# Nanobody substitutions against a bacterial 4-fold beta flower domain

The target was a bacterial 4-fold beta flower domain-containing protein, possibly a single domain of it.

Target sequence: METTLYDHKGNPVCYLENDGIFYLFDGKQAGYIEENIVYAFTGHHLGWFEEGWIRDHKGRRVFYTSSATGSGPVTPTRHAKPLKASKRGPIKKEIRHRPRVKPVKSSSWSALSGEMFFYQ

The site combined a helical patch, including M116 and Y119, with loops bearing K28, Q29, F41, T42 and the stretch from R88 to H97. The binder was a 119-residue nanobody, numbered sequentially rather than by an antibody scheme.

Starting nanobody: QVQLQESGGGLVQAGGSLRLSCAASGSLPSDSVMGWYRQAPGKLRELVAAILSSGGTNYADSVKGRFTISRDNAKNTVYLQMNSLKAEDTAVYYCNAYNYLPTYLVIYWGQGTQVTVSS

The predicted pose of the binder on its target:
Amino acid sequence: METTLYDHKGNPVCYLENDGIFYLFDGKQAGYIEENIVYAFTGHHLGWFEEGWIRDHKGRRVFYTSSATGSGPVTPTRHAKPLKASKRGPIKKEIRHRPRVKPVKSSSWSALSGEMFFYQ
Amino acid sequence: QVQLQESGGGLVQAGGSLRLSCAASGSLPSDSVMGWYRQAPGKLRELVAAILSSGGTNYADSVKGRFTISRDNAKNTVYLQMNSLKAEDTAVYYCNAYNYLPTYLVIYWGQGTQVTVSS
């Protein structure tokens, strides 16, 4: 139903709903997904959601979920989720940029692991 | 409605500095996000810097260490200090604001200000 996304320290940052919207826990829409491609509301292509991970343009880890799989370091211990505030109103999506070519996966964490990932 | 007004663009020689300002008319929510983007001819608009109302920032790799974003919440104004300018920085610079209203979210864009860096 919903999937919580955790940063490199195990902090819950946002959750993905069935409508394809990433919500912060204060109810703000942060970004959205089209198939497995992650976008900002500015239309900027941010990365990919695959195998329980969101990865950036350099293949670096941005977020993990409870279903994260694959070889590599163990995911950080997940911290408790806050209560979800009421979702804010709908957003008009801007015209999407063309997705970049998917990079080779990296074991490194993105410096943008956290809320700022969505403000690109 | 919120309107964004950029100022401070112009012609500058490489190695020089400019300070861009963007004032928001009207009231922005306390949790707004503001930013600077740029678009060169034939290219997509790209992030330069973003700043949360709490002060958290993000910079494009190409400007880290040279540009500084800041905001004055009392004046509803965001600034971009641009140092060590290069020809590659030539573009129209746009400010934006995420306006989180109770009934909808709107991203407002300014009209843009030209920055031209001559070699």

All structures and outcomes here were computed from models of the interface, not measured. Each variant was built on and compared with the baseline, the best design up to that point. Substitutions always refer to the nanobody.

## Y98K and Y104R

Together, Y98K and Y104R gave a large predicted loss. In CDR3, Y98 had rested against target Y119, while Y104 had only grazed target G89 and P90. The variant could not be placed reliably, so its contacts offered no explanation, though added positive charge may have been unwelcome near target K28 and R88.

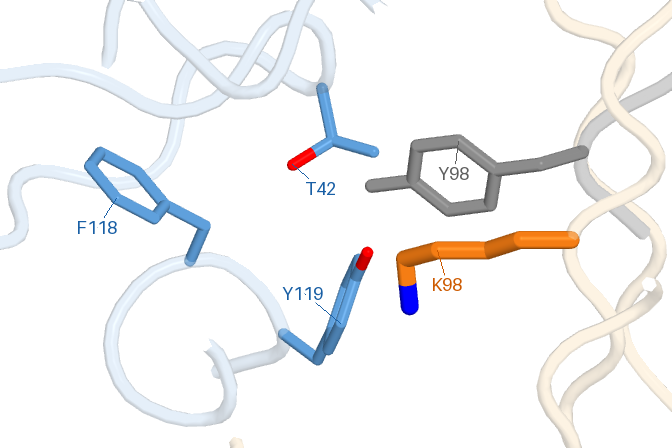
Y98K beside target T42, F118 and Y119, with the old side chain gray, the new one orange and target residues blue. These views use one predicted model apiece and draw its polar contacts as dashes; the text goes by what most predictions agree on, which may be fewer bonds.

## L52I and Y100W

With L52I and Y100W, predicted affinity was much higher. In CDR2, I52 kept leucine's contacts with target M116 and Y119. In CDR3, W100 still lay against target K28 and hydrogen-bonded to the Q29 backbone, but traded tyrosine's hydrogen bond to target Y119 for packing, and its backbone bonded to target R88. The broader ring plausibly filled this space better, although neither substitution was tested alone. Binder L105 lost its backbone bond to target P90. Both substitutions entered the baseline.

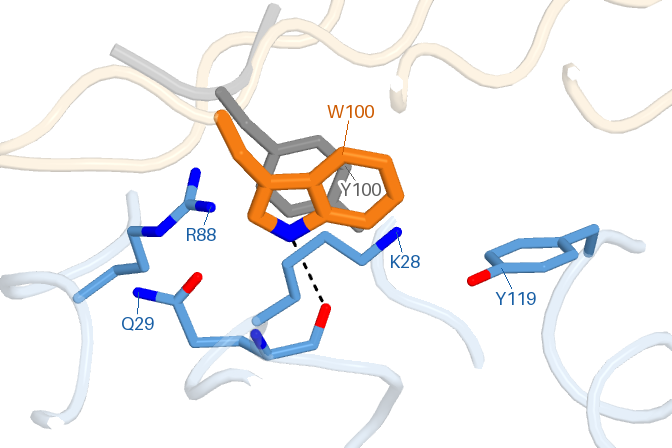
Y100W among target K28, Q29, R88 and Y119.

## D31R, T103E and L105Y

D31R, T103E and L105Y were predicted to destabilize the complex greatly. In the baseline, CDR1's D31 formed a salt bridge with target R88, T103 shared a backbone bond with target G89, and L105 sat against target F41 and I91. No dependable binding geometry emerged for the variant. Arginine at 31 may have repelled R88, or tyrosine may have crowded position 105.

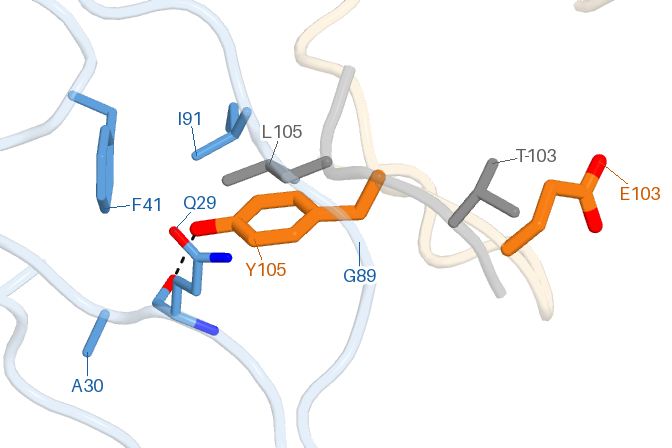
L105Y and T103E with target Q29, A30, F41, G89 and I91.

## V33M and L105W

Combining V33M with L105W lowered predicted affinity sharply. M33 touched target Y119 as valine had. W105 kept leucine's contact with target I91 but lost F41, and binder T103 lost its backbone bond to target G89. The bulky ring may have pushed CDR3 away from the target loop.

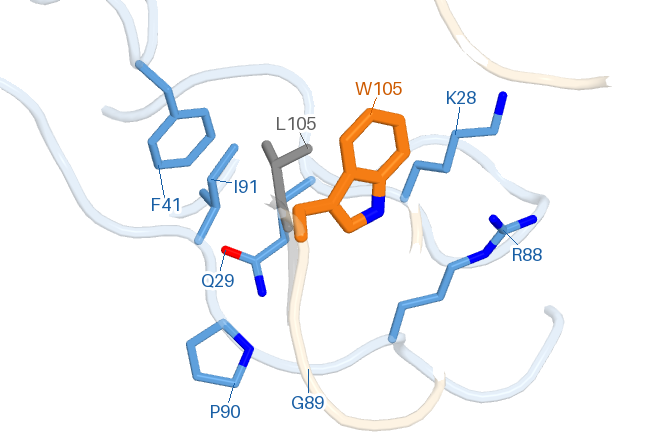
L105W near target Q29, F41 and the R88–I91 stretch.

## G56R, Y98I and P102S

The variant carrying G56R, Y98I and P102S showed a large predicted loss. R56 lay against target M116, which glycine had only brushed, and I98 still met target Y119. S102, like proline, stayed peripheral. Binder N58 exchanged contact with target L112 for a hydrogen bond to the Y119 backbone. These modest shifts did not account for so large a drop.

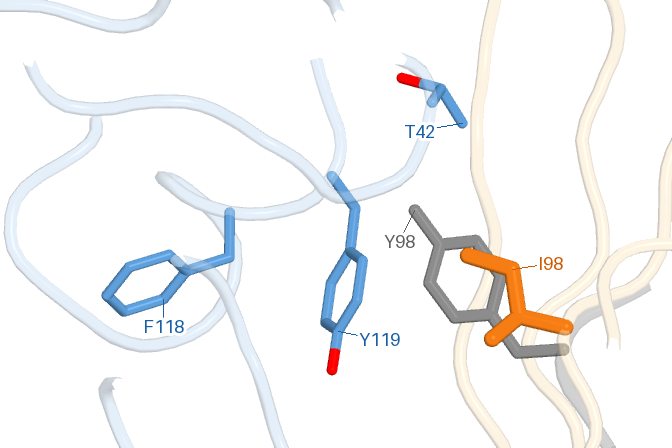
Y98I beside target T42, F118 and Y119.

## Y98F, W100Y and Y104D

For Y98F, W100Y and Y104D, predicted affinity was far lower. F98 remained against target Y119, while Y100 hydrogen-bonded to that residue in place of tryptophan's packing. D104 lost tyrosine's faint contacts with target G89 and P90. The salt bridge from binder D61 to target K58 disappeared, as did the backbone bond from binder T103 to target G89. The result was consistent with a preference for tryptophan at 100, without isolating it.

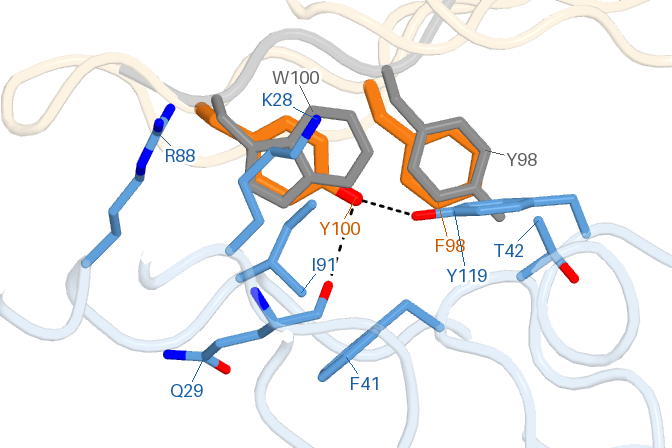
W100Y and Y98F with target K28, Q29, F41, T42, R88, I91 and Y119.

## N96Y and L105Y

Introducing N96Y and L105Y produced a large predicted loss. N96 had been at the edge of target T42, and L105 against target F41 and I91. The modelled placement was too uncertain to read new contacts, but every variant with an aromatic ring at 105 had fared badly, suggesting limited room.

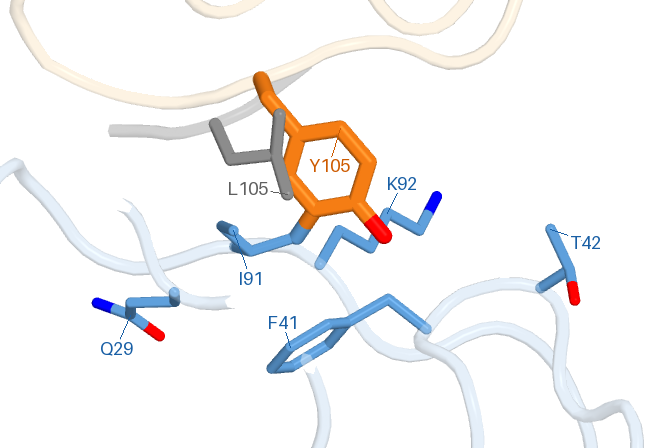
L105Y near target Q29, F41, T42, I91 and K92.

## P102K, Y104Q and L105T

P102K, Y104Q and L105T were predicted to stabilize the complex. T105 gave up leucine's contact with target F41 but kept I91, hydrogen-bonded to the target G89 backbone and paired its own backbone with P90. The backbones of K102 and binder L101 also bonded to G89, replacing T103's link, and binder I107 reached target I91. Q104 remained as peripheral as tyrosine. A small hydroxyl-bearing residue at 105 probably let CDR3 settle along the exposed target backbone. All three substitutions were carried forward.

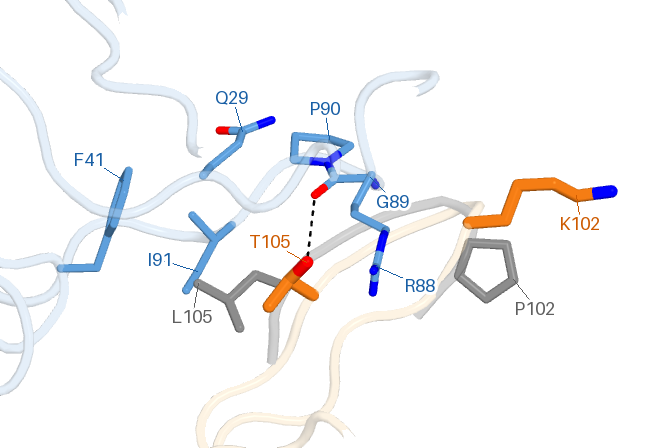
L105T and P102K with target Q29, F41 and R88–I91.

## G56F, N96Y and Y98Q

Predicted affinity with G56F, N96Y and Y98Q was lower. F56 and Y96 turned marginal contacts with target M116 and T42, respectively, into real packing. However, Q98 only skimmed target Q29 and I91, whereas tyrosine had lain against I91 and Y119. Binder D31 also stopped packing against target K28. The added rings apparently did not make up for what was lost.

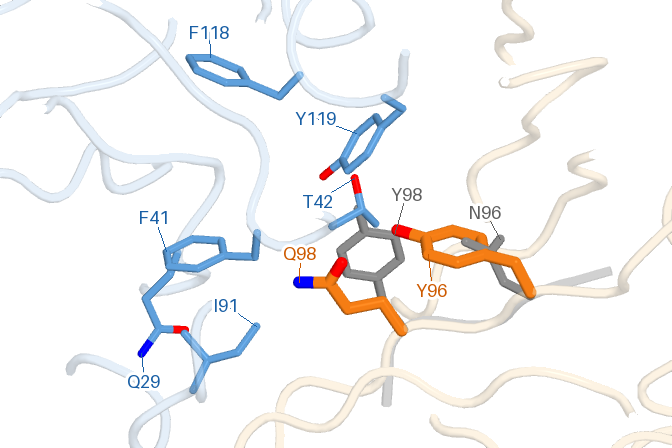
Y98Q and N96Y with target Q29, F41, T42, I91, F118 and Y119.

## T105S and I107Y

The pair T105S and I107Y brought a predicted loss. S105 preserved threonine's contacts. Y107 kept target I91 and traded isoleucine's packing against F41 for hydrogen bonds to the target F41 and K92 backbones and to E94. Meanwhile, binder Y98 lost target Y119, and binder N58 lost L112. The new polar bonds may have come at the expense of nonpolar fit.

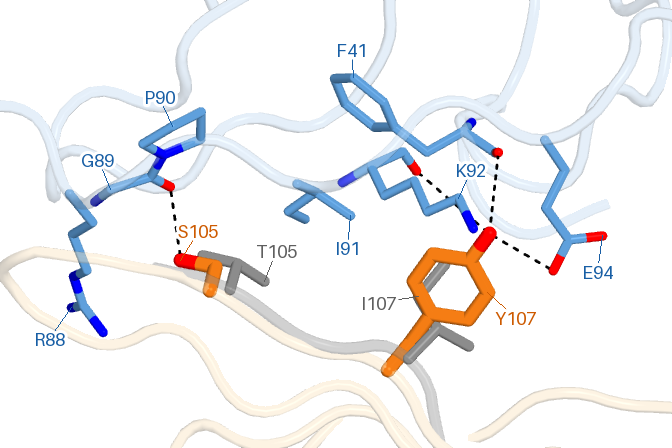
I107Y and T105S with target F41, R88–K92 and E94.

## N58Y and L101G

N58Y with L101G was predicted to destabilize the complex. In CDR2, Y58 met target L112 and M116 as asparagine had, and G101 retained the backbone bond to target G89. In the framework, R45 gained a salt bridge to target E94 while Y37 lost target Q120. The contacts gave no clear cause, though glycine may have loosened CDR3.

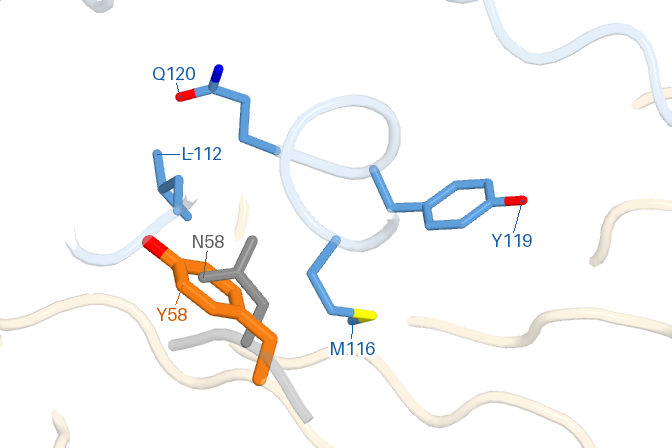
N58Y beside target L112, M116, Y119 and Q120.

## N58A and T103D

After N58A and T103D, predicted affinity fell. A58 still touched target M116 but no longer reached L112, suggesting that alanine was too short. D103, like threonine, had only glancing contact with target G89 and P90.

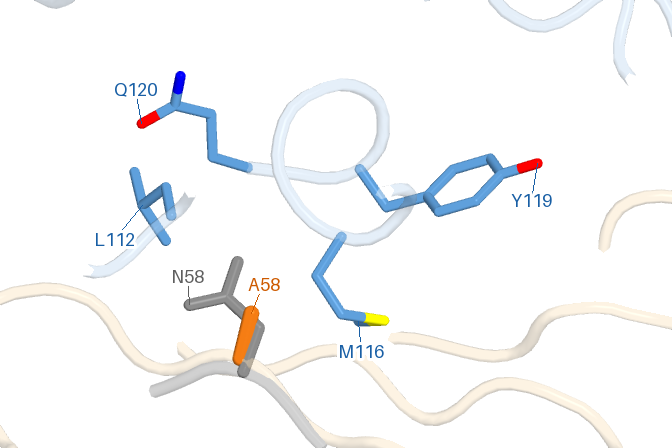
N58A beside target L112, M116, Y119 and Q120.

## Y98F, T103S and I107T

Y98F, T103S and I107T led to a steep predicted loss. Y98 had contacted target I91 and Y119, I107 had contacted target F41 and I91, and T103 had been peripheral. The variant's position on the target was unresolved, leaving the cause open. Removing the hydroxyl at 98 or nonpolar surface at 107 could each have contributed.

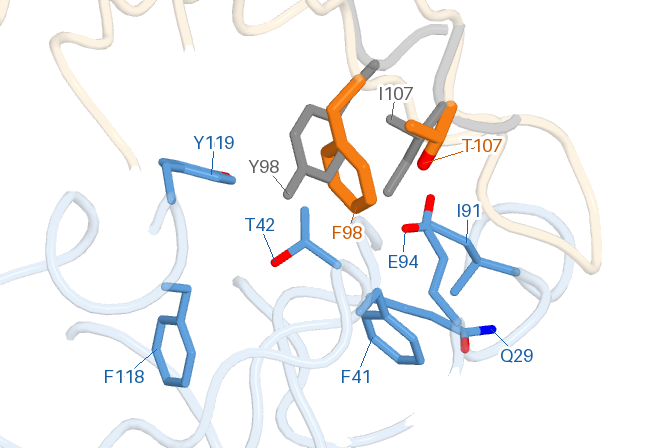
Y98F and I107T, superimposed on the baseline pose, with target Q29, F41, T42, I91, E94, F118 and Y119.

## G56S and T105L

With G56S and T105L, the complex was predicted to be much less stable. S56, like glycine, hardly met target M116. L105 regained target F41 but lost threonine's hydrogen bonds to G89 and P90. Binder L101 also lost its bond to G89, and binder I107 shifted from target I91 to T42. Since contacts at 56 were unchanged, this pointed to T105 as a support for the backbone pairing.

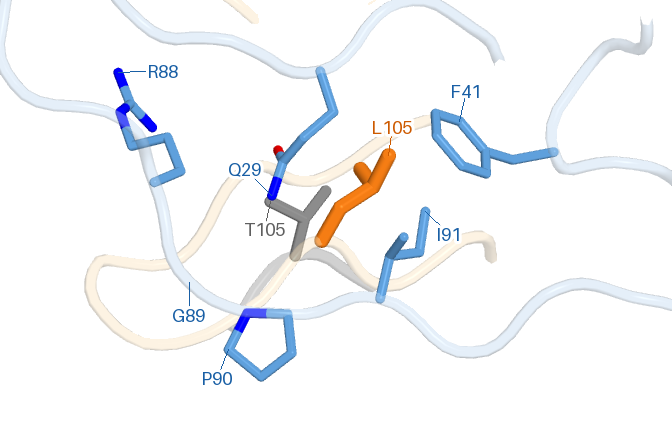
T105L with target Q29, F41 and R88–I91.

## T57V and T103I

T57V and T103I left predicted affinity essentially unchanged. Before and after, position 57 only brushed target M116, and position 103 target G89 and P90. Both probably lay too far out for extra nonpolar character to matter, and the baseline was kept.

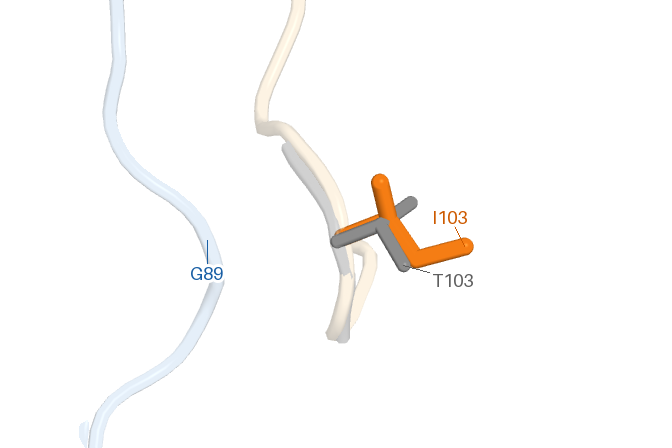
T103I near target G89.

## N58I and K102P

N58I and K102P yielded a predicted gain. I58 kept asparagine's contacts with target L112 and M116 and added Q120, a plausible fit of a branched nonpolar side chain to a largely nonpolar patch. The restored P102 kept the backbone bond to target G89, so that bond did not require lysine. Binder Y37 gained a hydrogen bond to the target Y119 backbone, and binder T105 one to target Q29. Both substitutions joined the baseline.

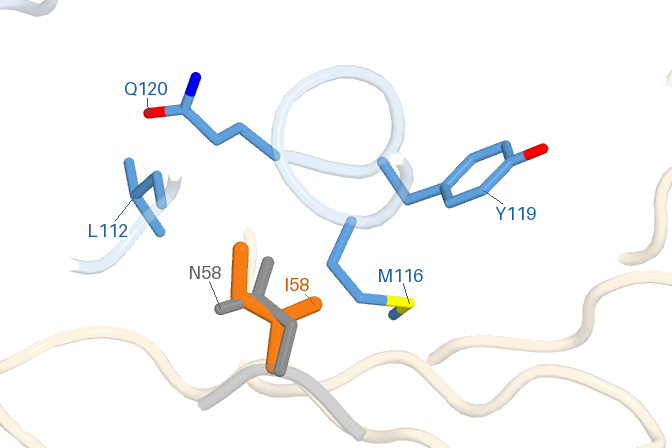
N58I beside target L112, M116, Y119 and Q120.

## D31S and I58F

D31S together with I58F reduced predicted affinity greatly. S31 kept a backbone bond to target K28 and removed the like-charge pairing with target D26, but lost aspartate's packing against K28 and its salt bridge to R88. F58 retained target L112 and M116 but not Q120. Binder W100 and T105 lost hydrogen bonds to target R88 and Q29, respectively. The salt bridge may have helped position R88 for CDR3, although the ring at 58 could share the blame.

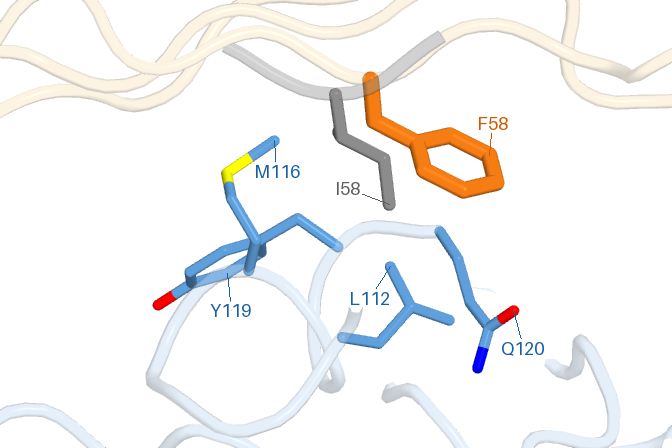
I58F beside target L112, M116, Y119 and Q120.

## The resulting design

The best design overall came from the N58I and K102P variant. It differed from the start by L52I, N58I, Y100W, Y104Q and L105T, with a confidently modelled interface and much higher predicted affinity.

Final nanobody: QVQLQESGGGLVQAGGSLRLSCAASGSLPSDSVMGWYRQAPGKLRELVAAIISSGGTIYADSVKGRFTISRDNAKNTVYLQMNSLKAEDTAVYYCNAYNWLPTQTVIYWGQGTQVTVSS

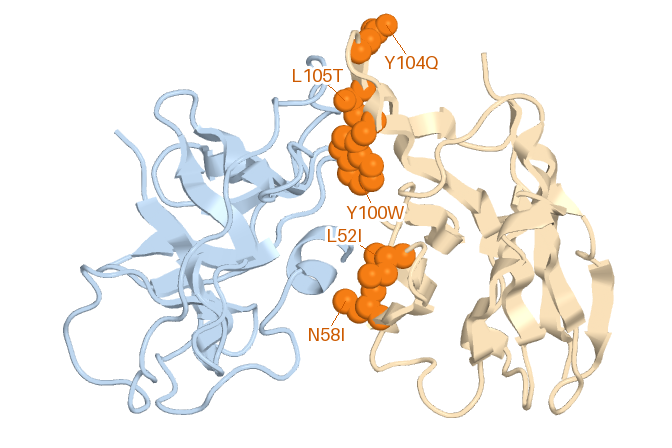
The final complex, with the target pale blue, the nanobody pale orange and side chains that differ from the start as orange spheres.

## What the target wants from a binder

Because substitutions came in groups, these preferences were inferred. Around target L112, M116, Y119 and Q120, the predictions favored branched nonpolar side chains, namely isoleucine at binder 52 and 58. They favored tryptophan at binder 100, among target K28, R88 and Y119, with tyrosine kept at 98 against Y119. Along target G89–I91, they favored backbone pairing through binder 101, 102 and 105, with threonine at 105 and isoleucine at 107 covering nearby nonpolar surface. Binder D31, R45 and D61 supplied charge partners for target R88, E94 and K58, while binder 57 and 103 appeared more tolerant.

The predictions disfavored variants that replaced D31, Y98 or I107, put a large side chain at 105, or placed an aromatic ring or alanine at 58. Extra contacts from bulky residues at 56 or 96 never came with a predicted gain.